Interviewer: The target is the transcription regulator PadR N-terminal domain-containing protein.

Target sequence: MPTNALANPLVLPILGLLVEQPRHPYAVFAELRRRYEYLRVRNATVYTLLNTLARAGWVEEVEQQTSALSTTEAGRDALAERVATELGSSSLSSDAVFMTALAYIGILAPDDAIDALRARRERIRIEQKLLADTLERVDASQLHMIEAHYYLDRLRHDAAWIERTIDRIRDGSLAWR

Starting minibinder sequence: MEEVERLSRERLMKILRALAERGYISEMTFRWIRKLSREEIADFVSDALSEYGIEKEFEEYIR

Co-folded model of the target and the binder:
């Protein structure tokens, strides 16, 4: 019975944790709860997802007596695909998703990381222009639009950070190891 | 499910086996959990019964 379990937003951080080191399923749950408290991770959900990932061939037991899991080559490819997607296409206002994908950006080849970040920067450029144009047209005090000014400042910061980071990947000043 | 937290390992294992037999968890999940400490198994069982909404189905195992 197919499910949308592989589309679950927890799949990326679960695969990330297993790329870092082999872990027993309970350790995966405990680490998700510790790192991503805001996600309100449920124990049974993690076990269900790990079972789905194992059936998909993305994770495997490395030592049956301990039941430690690690990623397979297919699992690492799946993580890379999810990281690239979330870096480029995730919500511009959802810090948690972007930051989680950033934590595993090293799974991508440098050119793929650059491509994902460029896609995001272009989306930010478009949103910046739309928001700035709206704020120029609205004859309202800054206080009444303060959240929009905050968001515009954040978009400008994000774009600048992304551009500098792309440059560092390109010129090798950010070690890709 | 505070009552689950106090169950013996034996009682928790009965619930865990029933969860597997009734299809709520896979056999692989059962194998992963059975080797944990009593406290860890209780945490899983309590969470699973709540998440799946099956507390009443398992009341007889808890009492």
């Amino acid at each position: 019975m197919p499910t949308n379990a592989l589309a679950n937003p927890l799949v990326l951080p679960i695969l990330g944790l297993l790329v870092e080191q082999p872990r027993h399923p309970y350790a995966v749950f405990a680490e998700l709860r510790r790192r991503y408290e805001y996600l309100r991770v449920r124990n049974a959900t993690v076990y269900t997802l790990l079972n789905t990932l194992a059936r998909a061939g993305w994770v495997e037991e490395v030592e049956q007596q301990t039941s430690a899991l690690s990623t397979t080559e297919a699992g690492r490819d799946a993580l890379a695909e999810r990281v690239a997607t979330e870096l480029g296409s995730s919500s511009l206002s959802s810090d948690a998703v972007f930051m989680t994908a950033l934590a595993y950006i090293g799974i991508l080849a440098p050119d793929d990381a650059i491509d994902a970040l460029r896609a995001r920067r272009e989306r930010i450029r478009i949103e910046q222009k739309l928001l700035a144009d709206t704020l120029e047209r609205v004859d309202a005090s800054q206080l009444h639009m303060i959240e929009a000014h905050y968001y515009l400042d954040r978009l400008r910061h994000d774009a600048a950070w992304i551009e500098r980071t792309i440059d560092r990947i390109r010129d090798g000043s950010l070690a890709w190891r | 499910m505070e009552e689950v937290e106090r169950l013996s390992r034996e009682r928790l294992m009965k619930i865990l086996r029933a969860l597997a037999e009734r299809g709520y968890i896979s056999e692989m999940t059962f194998r992963w959990i059975r080797k944990l400490s009593r406290e860890e198994i209780a945490d899983f069982v309590s969470d699973a019964l709540s998440e799946y909404g099956i507390e009443k189905e398992f009341e007889e195992y808890i009492r």

Designer: All the structures and binding outcomes here are computed predictions, not measurements.

Interviewer: What does E51→N do to the binder?

Designer: E51, on helix 4, lies against the target's R42, forms a salt bridge with it and hydrogen-bonds to target T45. The variant ranks worse than the starting design and has no reliable placement on the target. Asparagine is shorter and uncharged, so it probably cannot maintain those links.

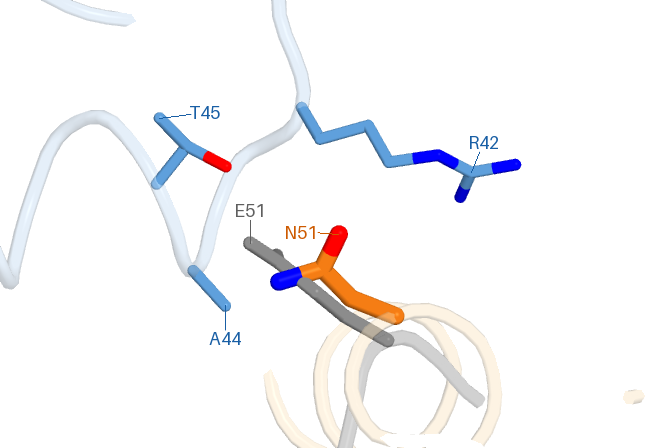
E51→N near target R42, A44 and T45, with the old side chain gray, the new one orange and target residues blue. In every panel, a dashed line is a polar contact in that particular model; the discussion ignores those that don't recur across predictions.

Interviewer: What about A48→S, on the same helix?

Designer: A48 only grazes target A44. The mutation is predicted to be deleterious, and the binder's position becomes uncertain. A hydroxyl may be awkward here, but so faint a contact explains little.

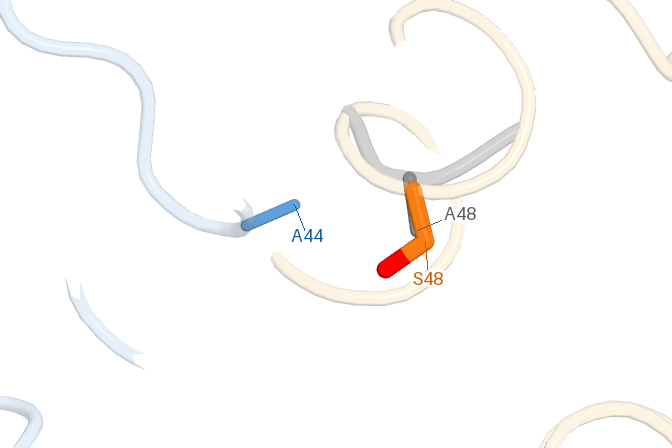
A48→S overlaid on the earlier pose, beside target A44.

Interviewer: And W32→K?

Designer: W32, on helix 3, nestles against target P25, Y47, L50, N51 and L69 and hydrogen-bonds to E61. The variant ranks about the same, so the starting design stays. However, the binder is modelled at another site, where the lysine touches target M145, E147 and A148 and forms a salt bridge with E147. The tie therefore doesn't show that lysine can do the tryptophan's job.

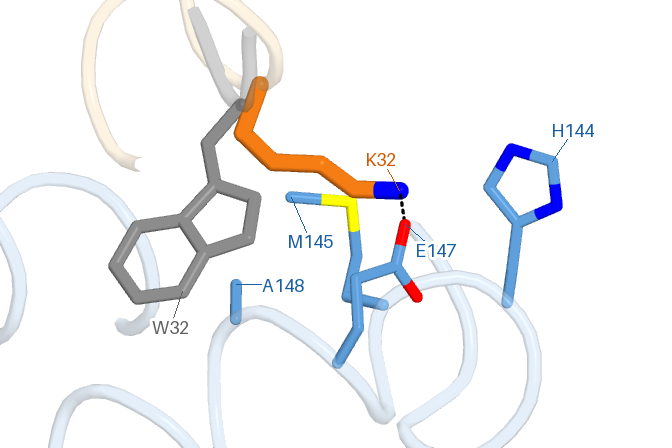
W32→K with the old binder overlaid on the new pose, near target H144, M145, E147 and A148.

Interviewer: How does E51→D fare?

Designer: It keeps the charge that pairs with target R42 but shortens the side chain that reaches T45. The variant is expected to be a weaker binder, with no clear docking arrangement. Charge alone seems insufficient, and glutamate's extra carbon probably matters.

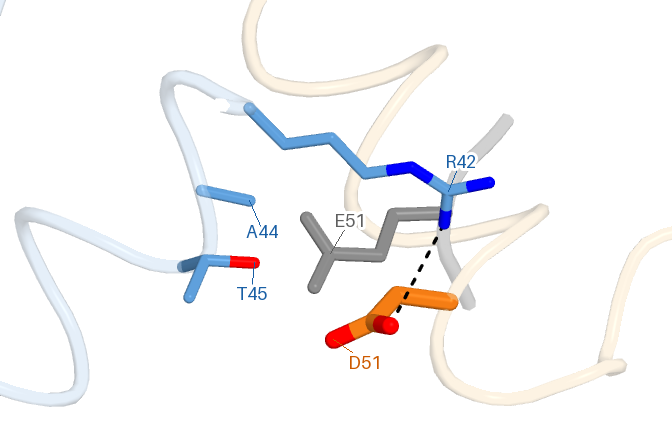
E51→D beside target R42, A44 and T45.

Interviewer: What happens with the opposite swap, D47→E?

Designer: D47, on helix 4, touches target R42 and N43, makes a salt bridge and a backbone hydrogen bond with R42, and hydrogen-bonds to the backbone of N43 and A44. Lengthening it is predicted to be neutral, and the mutation isn't kept. The binder again relocates, with the glutamate forming salt bridges to target K129 and R137 and touching L130 and the like-charged D133. That says little about its fit at the original site.

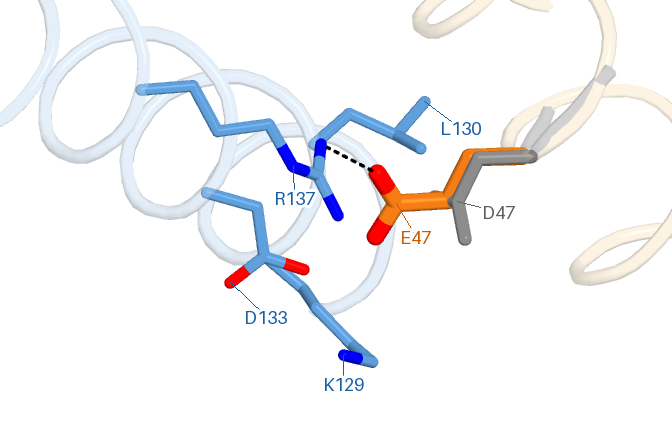
D47→E with the old binder overlaid on the new pose, near target K129, L130, D133 and R137.

Interviewer: And an aromatic ring, with E51→F?

Designer: This replaces the carboxylate that engages target R42 and T45, and the variant is predicted to bind more weakly. Its contacts are too uncertain to describe, but phenylalanine can supply neither the salt bridge nor the side-chain hydrogen bond, which is a likely cause.

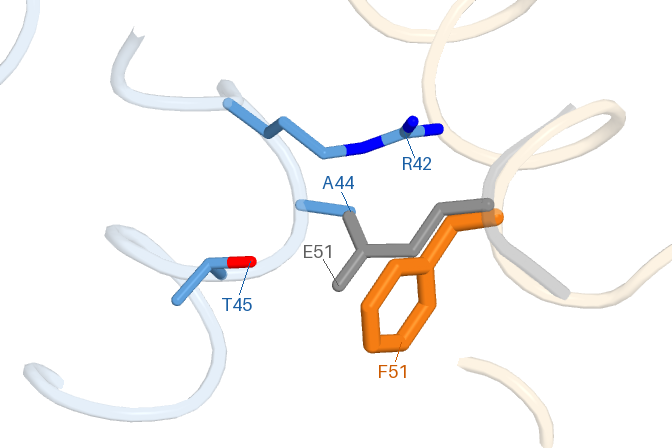
E51→F with target R42, A44 and T45.

Interviewer: What about the small, polar option, E51→S?

Designer: The same links to target R42 and T45 are at stake. This variant ranks worse and finds no well-defined position. Serine can hydrogen-bond, but it presumably lacks both the reach and the charge.

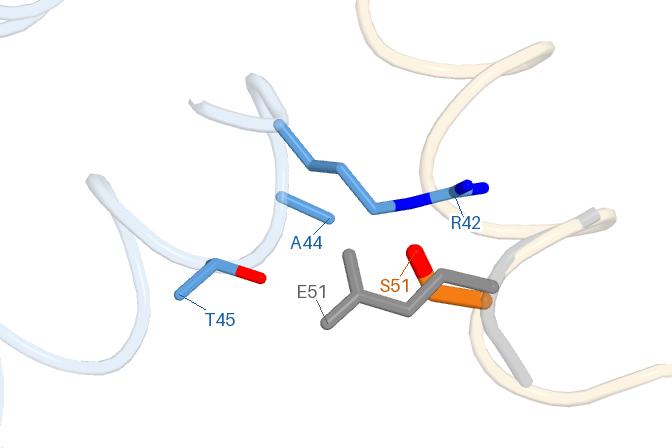
E51→S overlaid on the earlier pose, near target R42, A44 and T45.

Interviewer: Over on helix 3, what does M28→Q do?

Designer: M28 brushes target N51 and A54. Glutamine is predicted to be deleterious, leaving the complex poorly defined. A nonpolar side chain may suit the spot beside that alanine better, though such light contacts are thin evidence.

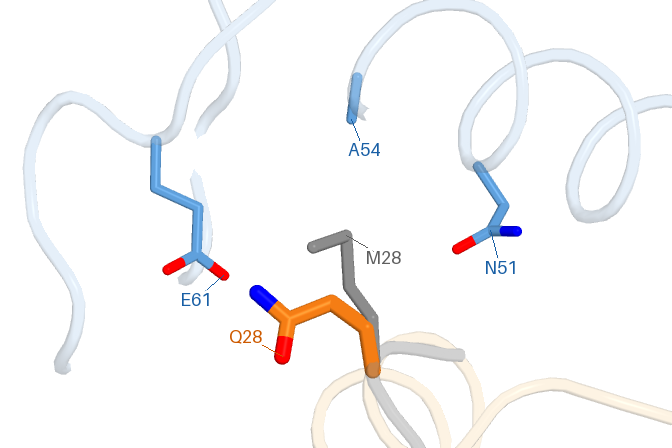
M28→Q overlaid on the earlier pose, near target N51, A54 and E61.

Interviewer: And E40→Q, on helix 4?

Designer: E40 rests against target Y26. The variant ranks far better and becomes the best design so far. Glutamine rests against the same tyrosine, so the contacts alone don't explain the gain. Plausibly, a neutral amide of similar length is easier to shield from water against an aromatic ring than a charged carboxylate is.

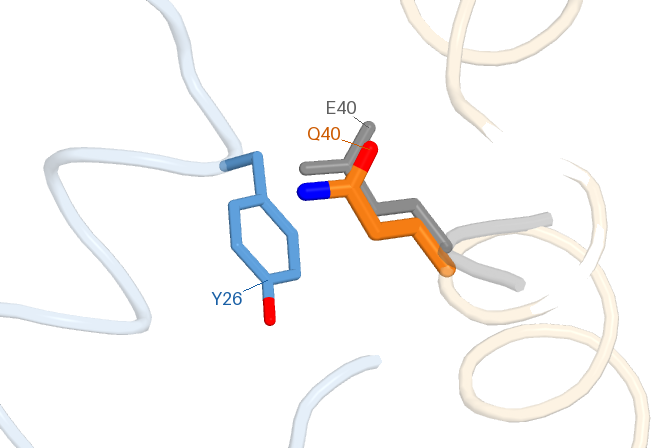
E40→Q beside target Y26.

Interviewer: With Q40 carried forward, what does F44→W do?

Designer: F44, also on helix 4, sits against target N43, A44 and Y47. The variant is expected to be a far weaker binder than the best design so far, and it cannot be placed with confidence. The larger ring probably overfills the space that phenylalanine occupies.

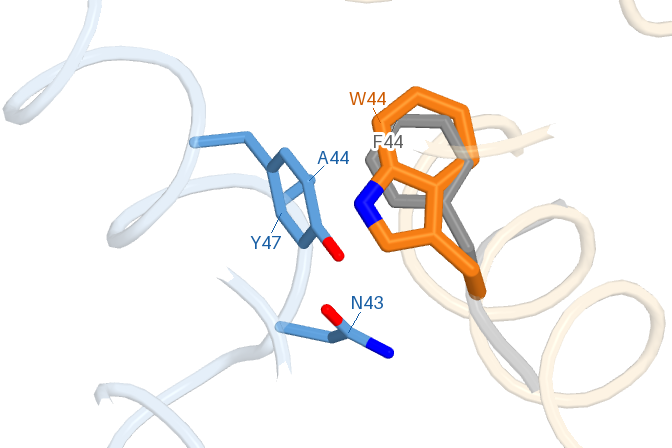
F44→W overlaid on the earlier pose, near target N43, A44 and Y47.

Interviewer: How about E51→V?

Designer: Valine replaces the glutamate that pairs with target R42 and bonds to T45. The variant ranks far worse. The valine touches target R42 and A44, but the salt bridge and hydrogen bond are gone, which suggests that nonpolar contact is no substitute for them.

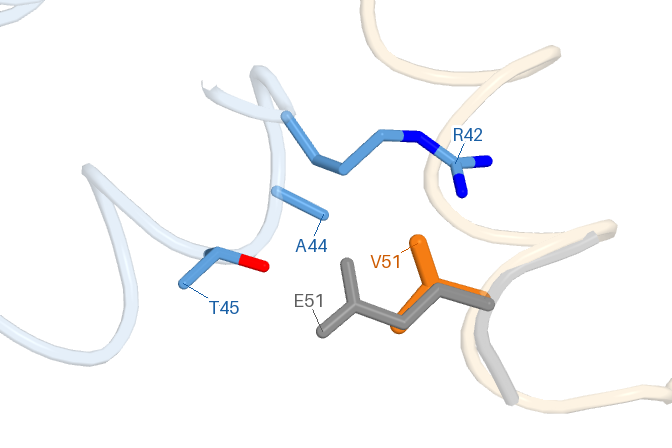
E51→V next to target R42, A44 and T45.

Interviewer: What comes of the charge reversal R31→E?

Designer: R31, on helix 3, forms a salt bridge with target E61. The mutation is predicted to be strongly deleterious, with no dependable binding arrangement. It likely turns an attraction into a repulsion between acids.

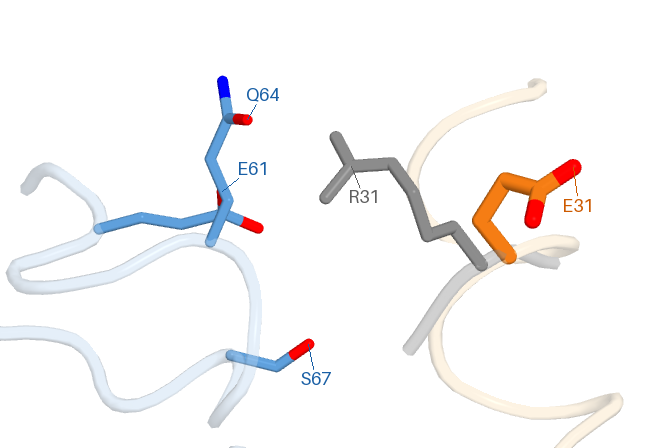
R31→E with target E61, Q64 and S67.

Interviewer: And E51→D, now that the binder has Q40?

Designer: E51 still engages target R42 and T45 in this background. The variant is predicted to bind far more weakly than the best design so far, and its placement is unresolved. Aspartate falls behind in both backgrounds, strengthening the inference that reach matters.

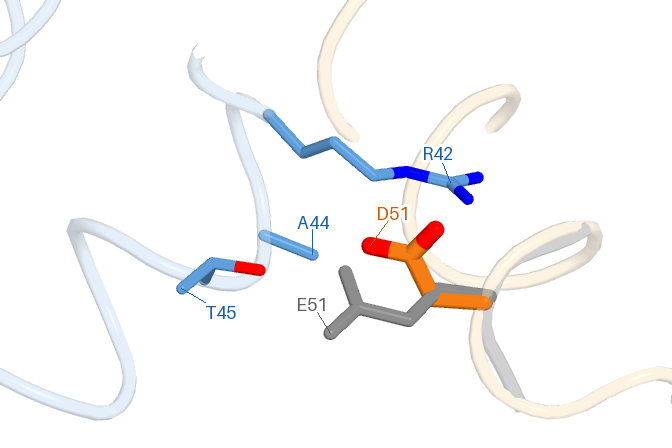
E51→D overlaid on the earlier pose, beside target R42, A44 and T45.

Interviewer: What does D47→S do?

Designer: D47 touches target R42 and N43, with a salt bridge to R42 and hydrogen bonds to the backbone of N43 and A44. Serine is predicted to be beneficial, and it joins Q40 in the best design so far. It gives up R42 but keeps the backbone bonds and the contact with N43. Meanwhile, binder E51 gains a hydrogen bond to the backbone of target A44, and both E51 and binder Y52 now lean on that alanine. The smaller side chain may let helix 4 settle more snugly.

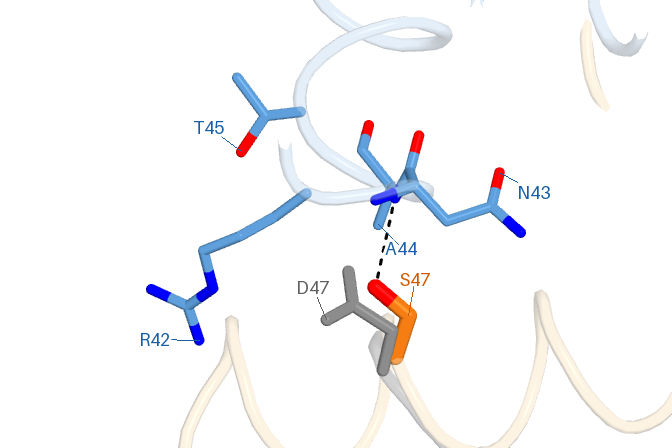
D47→S among target R42, N43, A44 and T45.

Interviewer: From that design, what about Q40→D?

Designer: Q40 lies against target Y26. The variant ranks far worse, and the binder docks differently, with the aspartate against target V138. That fits the idea that an acid is unwelcome beside Y26, though the shorter side chain could also contribute.

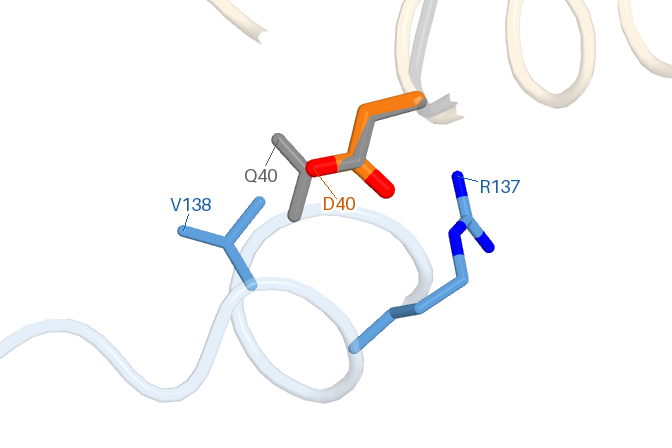
Q40→D with the old binder overlaid on the new pose, near target R137 and V138.

Interviewer: And I33→Y?

Designer: I33, on helix 3, presses against target Y47. With tyrosine, the design is expected to be a much weaker binder, and no trustworthy arrangement emerges. Binder T29, W32 and F44 also gather around Y47, so there may be no room for another ring.

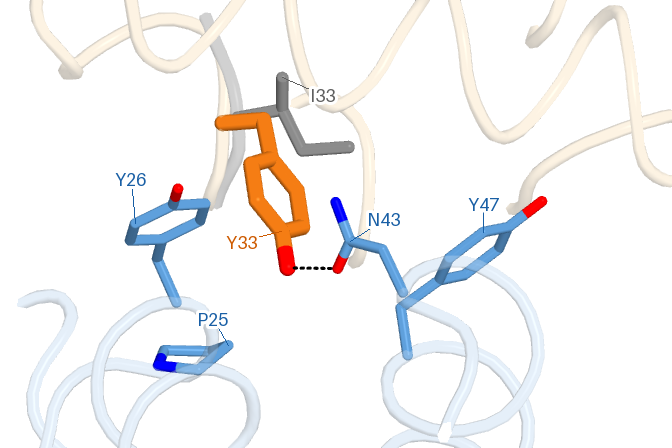
I33→Y near target P25, Y26, N43 and Y47.

Interviewer: What does E5→M do, on helix 1?

Designer: E5 has no consistent contact with the target. The mutation is predicted to be neutral and isn't kept. Methionine makes no lasting contact either, which probably explains the tie. Elsewhere, binder S50 gains a hydrogen bond to target R42, while binder W32 loses touch with target N51.

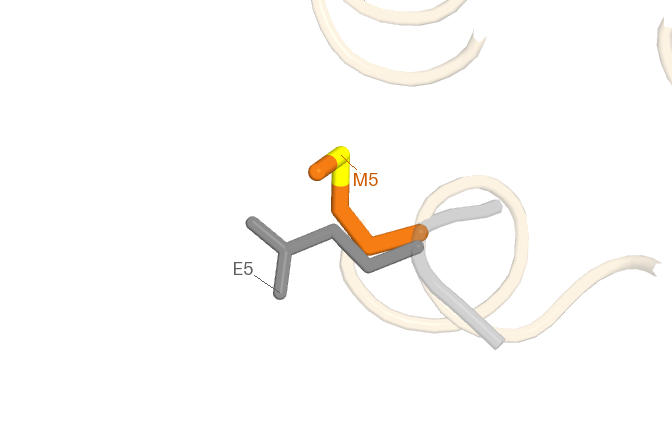
E5→M, with no target residue close enough to be drawn.

Interviewer: Which design is best overall?

Designer: The one carrying E40→Q + D47→S, which ranks far better than the start and has a confidently predicted interface.

Its sequence: MEEVERLSRERLMKILRALAERGYISEMTFRWIRKLSREQIADFVSSALSEYGIEKEFEEYIR

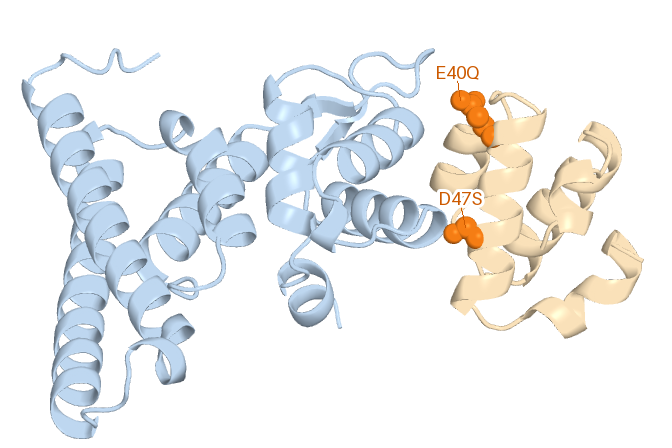
The whole final complex, with the target pale blue, the binder pale orange and the side chains of E40→Q + D47→S as orange spheres.

Interviewer: So what does this target want from a binder?

Designer: The predictions favor an interface carried by helices 3 and 4, with binder T29, W32, I33 and F44 clustered around target Y47. W32 also spans the patch around target P25, L50 and L69, while binder S26 and T29 hydrogen-bond to target N51. Nearby, they favor a positive R31 facing target E61, and methionine over glutamine at binder position 28.

On helix 4, they favor a neutral glutamine at 40 against target Y26, a small serine at 47 bonding to the backbone of target N43 and A44, and alanine over serine at 48. Position 51 ranks best with glutamate, whose carboxylate reaches target T45 and the neighboring backbone. In the final model it touches R42 without a salt bridge, so reach and hydrogen bonding may matter most.

The changes to avoid, according to the predictions, are bulkier rings at binder positions 33 and 44, acids at 31 and 40, and shorter or nonpolar side chains at 51.